Designing a minibinder against a pectinesterase inhibitor domain-containing protein

The target was a pectinesterase inhibitor domain-containing protein from fabids.

Target sequence: MASKIFYLFLLIVAHSQLHALVSGDDIFIQNTCKNTKYYDLCLSSLKSNPNSSKADTKGLAGIMVGIGKANATSTSSFLSNVLVRAANDTALKTVLKECADKYTYAGDALQGSAQDLANEAYDFANVQVTAASDYPNVCHNLFKSNPGLVYPPELATREDGLKQLCDVALGIIDTLLN

Starting binder sequence: DLEARIERQLRRIERRFYRLFFDPDNPDGSRFDPDDPEYREFIAKYDRVLAQLRALLELHREARR

In silico complex, binder last:
């Protein structure tokens, strides 16, 4: 009777160990994301990319920086192709075009960070992500300097999204610097 | 927060510069060669980062005008 209970316990432990081996990459991604400001965003972003299951910490940082770059580029295109074209006010068109440039600069900085990560220059990569996260603030300040212009709600959402992706990337790169 | 983060990041780069180009066993810097491509590349990249940060600060001043 006691030996059957003991064997059942060993089977549960063995099954738990096998389950842990199957979920090893998920646990690695989870532990990586615990070092970031936005755990759920980090987890969902990395899990949505199939290369994350094979990535080391440098690879995960590169994936996040790539997602950030795509987000910045998409926002620059949204500004140029949707918001500028819909605007009737010359002052609004001017500010929106300048904002598109700032999101292009953010994308360029994230591309620079991806190159720094590939060269294992993690300290330089971190500065580039920080710069990328701040270019949206320049765009927002252009609206603050033009009080008659309303900051578009979808642009505010995109600003927060890019800043959050950058903060996730910074958290991952910081673990590479320690 | 932003300024503190940038300062911390720049200090980290500067500490790596010291580790790479100053030998603690030879404080005269005999391994330091101003023509070393690795040294030149590091300094060039650091100067570009500082120029980028200055340009970003100028964009903020222009946006607040």
């Amino acid at each position: 009777m006691a030996s059957k209970i003991f064997y059942l316990f060993l089977l549960i432990v063995a099954h738990s160990q096998l389950h842990a081996l199957v979920s090893g990459d998920d646990i690695f991604i989870q532990n990586t994301c615990k070092n970031t400001k936005y755990y759920d965003l980090c987890l969902s972003s990395l899990k949505s990319n199939p290369n994350s299951s094979k990535a080391d910490t440098k690879g995960l940082a590169g994936i996040m920086v790539g997602i950030g770059k795509a987000n910045a580029t998409s926002t620059s295109s949204f500004l140029s192709n949707v918001l500028v074209r819909a605007a009737n006010d010359t002052a609004l068109k001017t500010v929106l075009k300048e904002c598109a440039d700032k999101y292009t600069y953010a994308g360029d900085a994230l591309q620079g960070s991806a190159q720094d990560l590939a060269n294992e220059a993690y300290d330089f990569a971190n500065v580039q992500v920080t710069a990328a996260s701040d270019y949206p603030n320049v765009c927002h300040n252009l609206f603050k300097s033009n009080p008659g212009l309303v900051y578009p709600p979808e642009l505010a959402t995109r600003e927060d999204g890019l800043k959050q992706l950058c903060d996730v990337a910074l958290g991952i790169i910081d673990t590479l610097l320690n | 927060d932003l300024e503190a983060r940038i300062e911390r990041q720049l200090r980290r780069i500067e500490r790596r510069f010291y580790r790479l180009f100053f030998d603690p066993d030879n404080p005269d810097g005999s391994r330091f060669d101003p023509d070393d491509p690795e040294y030149r590349e590091f300094i060039a990249k650091y100067d570009r980062v500082l120029a980028q940060l200055r340009a970003l600060l100028e964009l903020h001043r222009e946006a607040r005008r």

All structures and binding effects here were predicted rather than measured, so experiments might show something different.

1. Glu41→Ala and Val49→Leu, in the binder's second helix, improved predicted binding over the starting design. Val49 had rested against target Phe124 and Val127; the longer leucine kept both and also reached Gln128. Position 41 made no lasting target contact in either form. Leucine's extra reach may have helped, although neither mutation was tested alone. Both were carried forward.

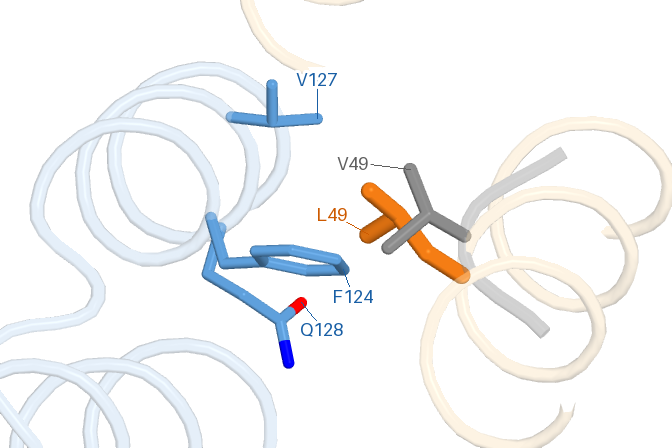
Val49→Leu beside target Phe124, Val127 and Gln128, with the old side chain gray, the new one orange and target residues blue. Dashes in these pictures mark polar contacts in a single prediction; the discussion ignores those that don't recur across predictions.

2. Once Arg16→Lys and Gln52→Leu were introduced, the binder was predicted to bind far more loosely than the best design so far. In the first helix, Arg16 had formed a salt bridge with target Asp123; in the second, Gln52 had hydrogen-bonded to target Gln128. The mutant could not be placed reliably. Leucine's side chain cannot hydrogen-bond, and lysine, though still positive, may have lacked arginine's reach.

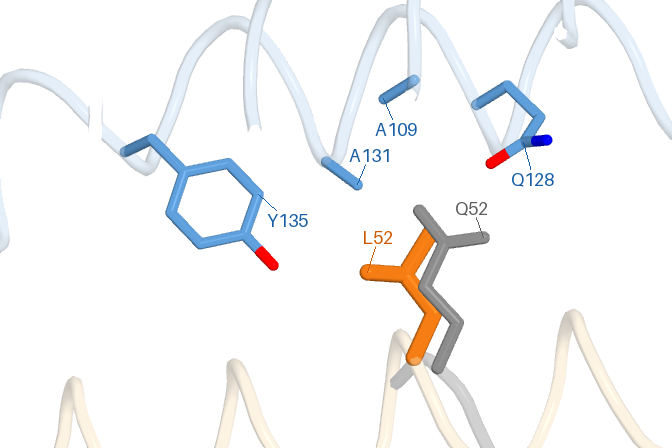
Gln52→Leu with target Ala109, Gln128, Ala131 and Tyr135.

3. With Phe42→Leu and Ala63→Trp, the binder was expected to bind much less tightly. These positions lay far apart on the second helix: Phe42 had touched target Phe124, while Ala63 had nestled against target Asn141 and Leu142, with a backbone hydrogen bond to Ser145. No dependable complex emerged. Losing an aromatic contact or adding tryptophan's bulk could have been responsible.

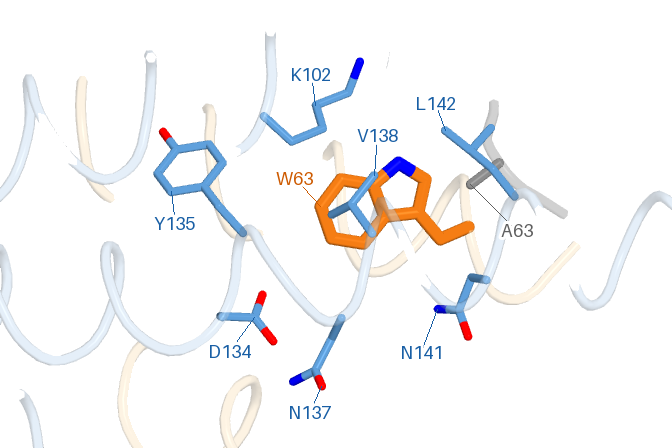
Ala63→Trp, overlaid on the earlier design's pose, near target Val138, Asn141 and Leu142.

4. The Arg16→Thr and Leu49→Trp mutant fell far short of the best design so far in predicted binding, and its placement was uncertain. Neutral threonine could not reproduce the salt bridge to target Asp123. Tryptophan may also have been too large for leucine's space against target Phe124, Val127 and Gln128.

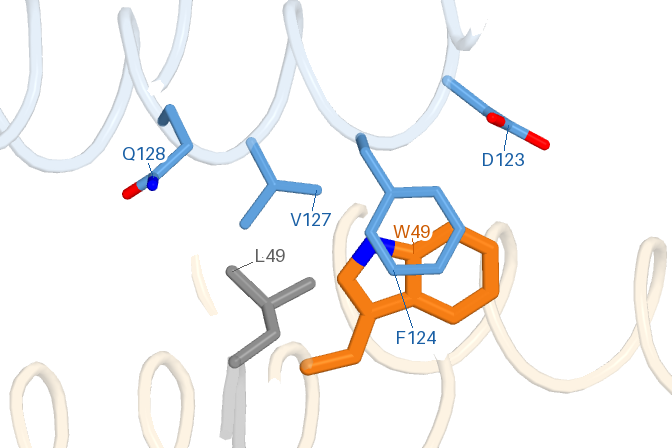
Leu49→Trp, overlaid on the earlier design's pose, with target Asp123, Phe124, Val127 and Gln128.

5. The computed outcome of Arg5→Phe and Arg16→Tyr, both in the first helix, was a large loss of binding. Arg5 had only grazed target Thr130, Asp167 and Leu170, whereas Arg16 had paired with target Asp123. Removing positive charges near acidic residues was a plausible cause, but there was no trustworthy bound structure to inspect.

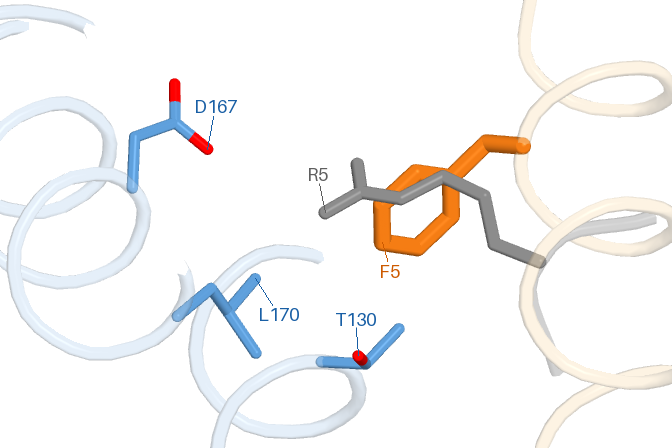
Arg5→Phe with target Thr130, Asp167 and Leu170.

6. Predicted affinity after Lys45→His and Leu56→Tyr was sharply reduced. On the second helix, Lys45 had made a salt bridge with target Asp116 and leaned on Phe124, while Leu56 had fitted against target Ala131, Asp134 and Tyr135. The mutant had no clear binding orientation. Histidine, usually uncharged, probably gave up the salt bridge, and tyrosine may have crowded leucine's site.

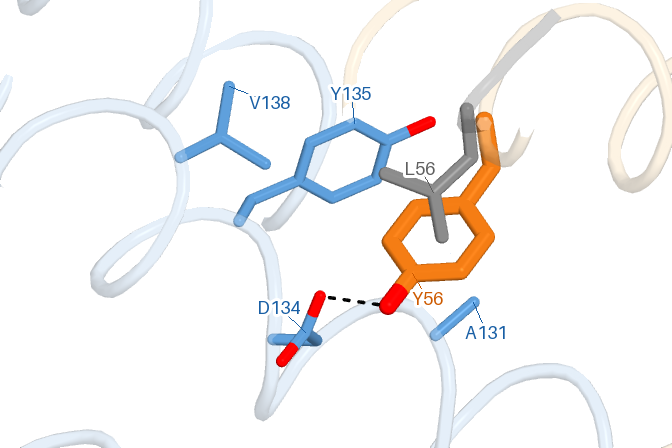
Leu56→Tyr among target Ala131, Asp134, Tyr135 and Val138.

7. Tyr46→Phe and Leu49→Met made modelled binding deteriorate greatly versus the best design so far. Phe46, in the second helix, still met target Phe124 despite lacking the hydroxyl. Met49 kept target Phe124 and Val127 but lost Gln128. Binder Ile6 and Arg12 also lost their contacts with target Thr130 and Asp123, respectively, suggesting that the disturbance spread to the first helix.

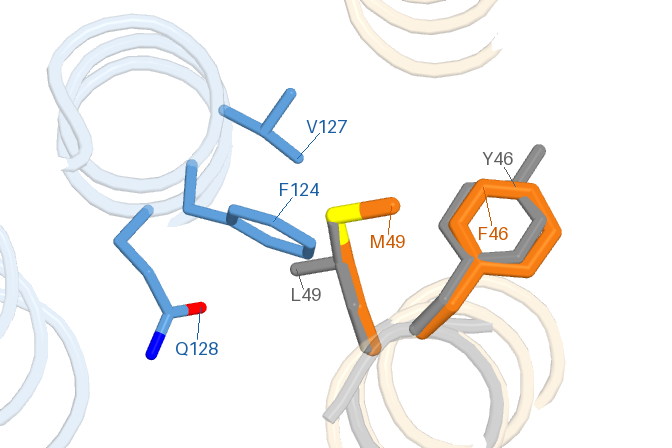
Leu49→Met and Tyr46→Phe with target Phe124, Val127 and Gln128.

8. Once Ile6→Leu and Leu49→Ala were introduced, the binder was predicted to bind about as before. Leu6 preserved the first helix's contact with target Thr130, while the small Ala49 reached only target Phe124. Meanwhile, binder Arg5 settled against target Leu170, and binder Gln9 gained hydrogen bonds to target Thr130 and the backbone of Asn126. These gains may have offset the lost packing. Neither mutation was kept.

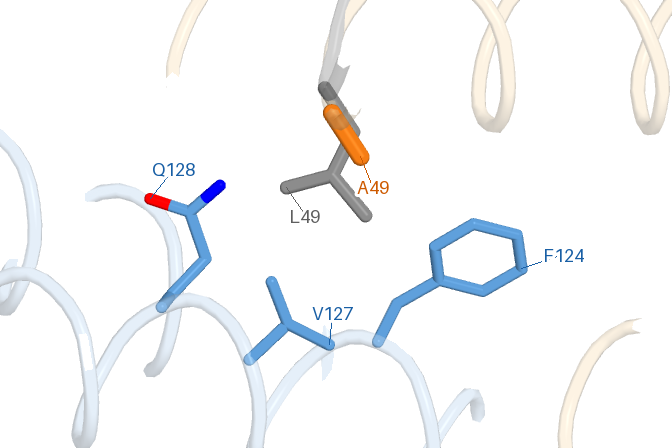
Leu49→Ala beside target Phe124, Val127 and Gln128.

9. With Ile6→Ser and Ala63→Phe, the binder was expected to bind about as tightly as the best design so far. Ser6 let go of target Thr130. Phe63 kept target Asn141 and Leu142 and added Val138, but lost the backbone hydrogen bond to Ser145. Binder Gln9 gained hydrogen bonds to target Asn126 and Thr130, and binder Gln52 traded its bond to target Gln128 for contact with Ala131. Binder Arg12 and Tyr46 parted from target Asp123 and Phe124, respectively. Gains and losses apparently balanced, and the mutant was set aside.

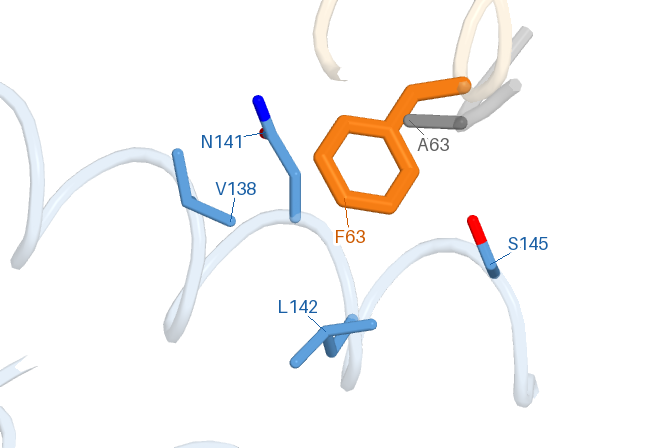
Ala63→Phe, with the old binder overlaid on the new pose, near target Val138, Asn141, Leu142 and Ser145.

10. The Gln9→Thr and Leu49→Ile mutant underperformed the best design so far in predicted binding. Thr9, in the first helix, retained target Asn126 and Val127, adding contact with Asp123 and a hydrogen bond to Asn126. Ile49 kept leucine's partners. However, binder Arg12 lost target Asp123, and binder Gln52 lost its hydrogen bond to target Gln128. Mutant 9 had tolerated those same losses, so the contacts did not readily explain this result.

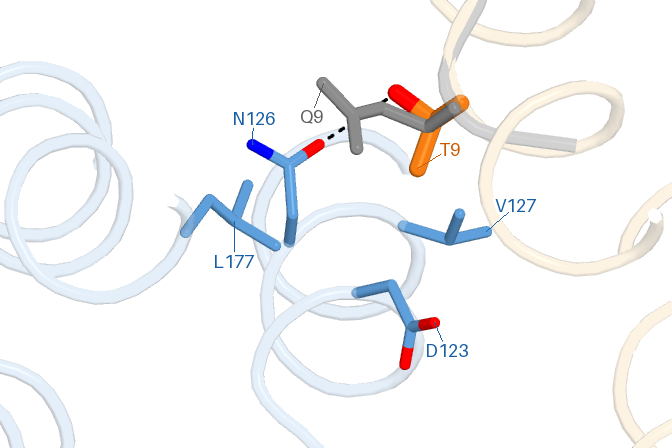
Gln9→Thr with target Asp123, Asn126, Val127 and Leu177.

11. The predicted outcome of Ile6→Thr and Ile13→Tyr was a large loss of binding, with no reliable placement on the target. Ile6 had touched target Thr130, and Ile13, further along the first helix, had lain against target Asp123 and Phe124. Since position 6 had tolerated leucine and serine in other mutants, a poor fit of tyrosine at 13 seemed the likelier cause, though it was not isolated.

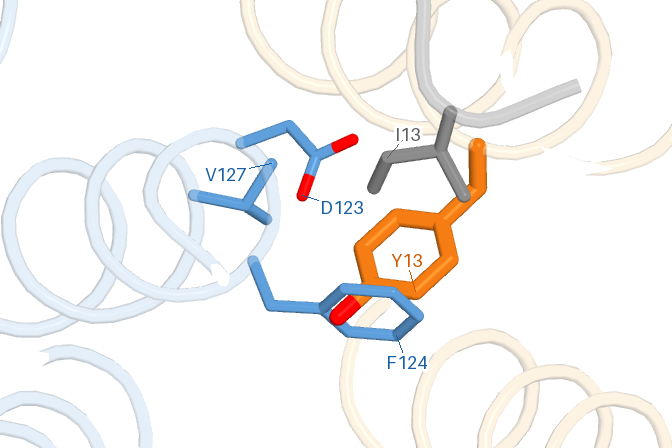
Ile13→Tyr, overlaid on the earlier design's pose, with target Asp123, Phe124 and Val127.

12. Computed affinity after Leu49→Gly and Leu56→Phe was greatly reduced, and the bound arrangement was uncertain. Glycine removed the side chain facing target Phe124, Val127 and Gln128, and its flexibility may have weakened the helix. Phenylalanine, like tyrosine earlier, may have fitted poorly against target Ala131, Asp134 and Tyr135.

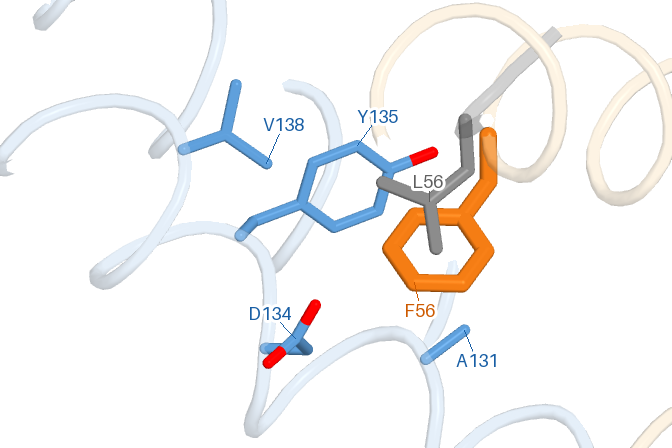
Leu56→Phe among target Ala131, Asp134, Tyr135 and Val138.

13. Ile13→Thr and Arg65→Gln made predicted binding deteriorate severely, leaving no convincing complex. Arg65, in the binder's terminal loop, had merely brushed target Ser145. Suspicion therefore fell more on position 13, where the smaller, polar threonine offered less hydrophobic surface to target Phe124.

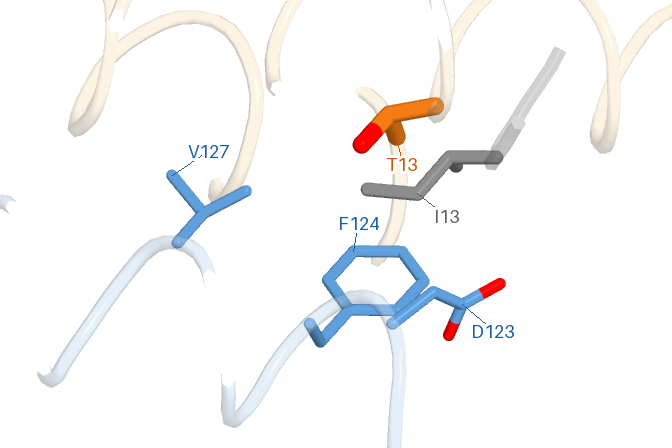
Ile13→Thr, overlaid on the earlier design's pose, beside target Asp123, Phe124 and Val127.

14. Once Arg16→Glu and Arg64→Val were introduced, the binder was predicted to bind much more loosely. Glu16 replaced the salt bridge to target Asp123 with a glancing contact, probably an unfavorable one between like charges. At the end of the second helix, position 64 exchanged a faint touch on target Ser145 for packing against Asn141. Binder Arg12 also lost target Asp123 and Leu177, and binder Leu59 lost target Tyr105.

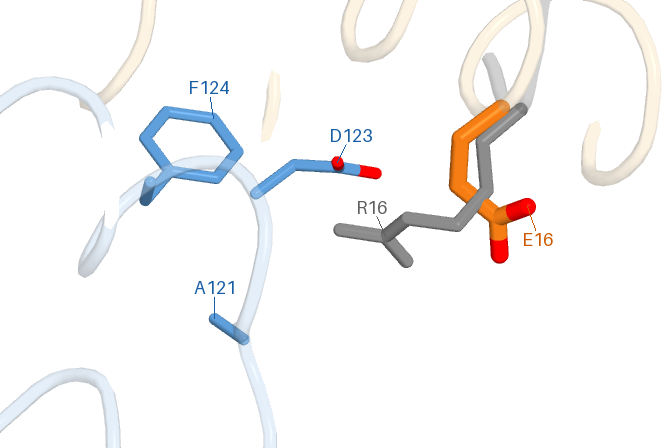
Arg16→Glu with target Ala121, Asp123 and Phe124.

15. With Phe17→Leu and Phe22→Ile, the binder was expected to bind more tightly than the best design so far. Neither first-helix position had a lasting target contact before or after, although binder Arg5 gained firmer contact with target Leu170. Direct contacts explained little; the smaller side chains may have adjusted the binder's own packing. Both mutations were carried forward.

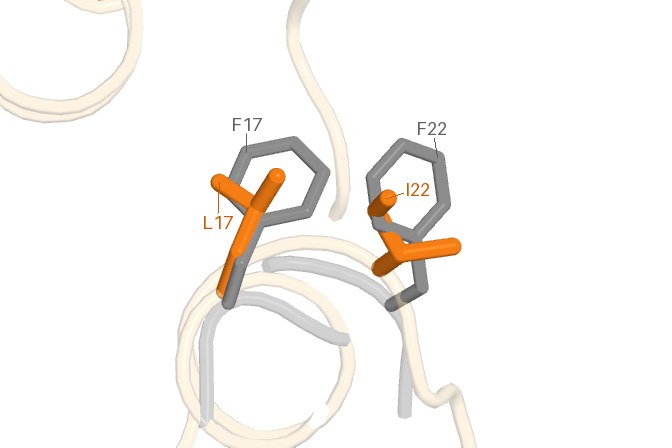
Phe17→Leu and Phe22→Ile, with no target residue close enough to be drawn.

The best design overall was mutant 15, carrying Phe17→Leu, Phe22→Ile, Glu41→Ala and Val49→Leu. It was predicted to bind better than the starting design, and its interface was modelled with confidence.

Final binder sequence: DLEARIERQLRRIERRLYRLFIDPDNPDGSRFDPDDPEYRAFIAKYDRLLAQLRALLELHREARR

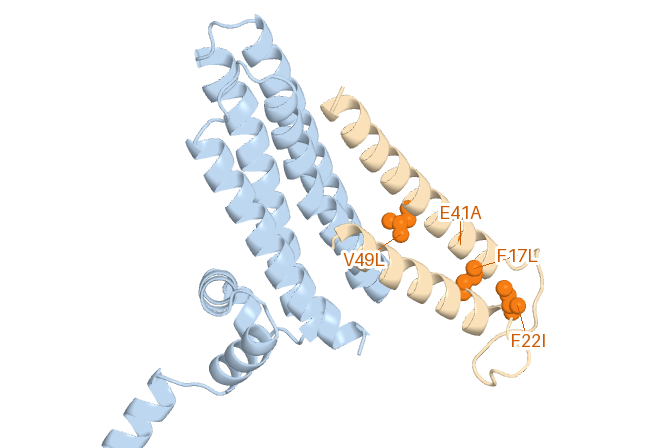
The whole final complex, with the target pale blue, the binder pale orange and side chains that differ from the start as orange spheres.

For this target, the predictions favored hydrophobic packing from two helices, supported by complementary charges. Binder Ile13, Phe42, Tyr46, Leu49 and Leu53 covered the patch formed by target Phe124 and Val127. Further along, binder Leu56 and Leu59 supplied aliphatic side chains around target Tyr135, and binder His60 hydrogen-bonded to target Asp134 and Asn141, although positions 53, 59 and 60 were never varied. The binder's positive Arg16 and Lys45 paired with target Asp123 and Asp116, respectively.

The predictions most consistently favored keeping binder Arg16, since every mutant replacing it fared far worse, even with lysine. They also argued against tyrosine or threonine at binder position 13 and aromatic rings at 56. Leucine was the favored choice at 49, though alanine was tolerated in one pairing; mutants with isoleucine, methionine, tryptophan or glycine there lost ground. Position 6 appeared more forgiving, and positions outside the interface were worth exploring. Because every mutant carried two mutations, each of these single-residue preferences remained an inference.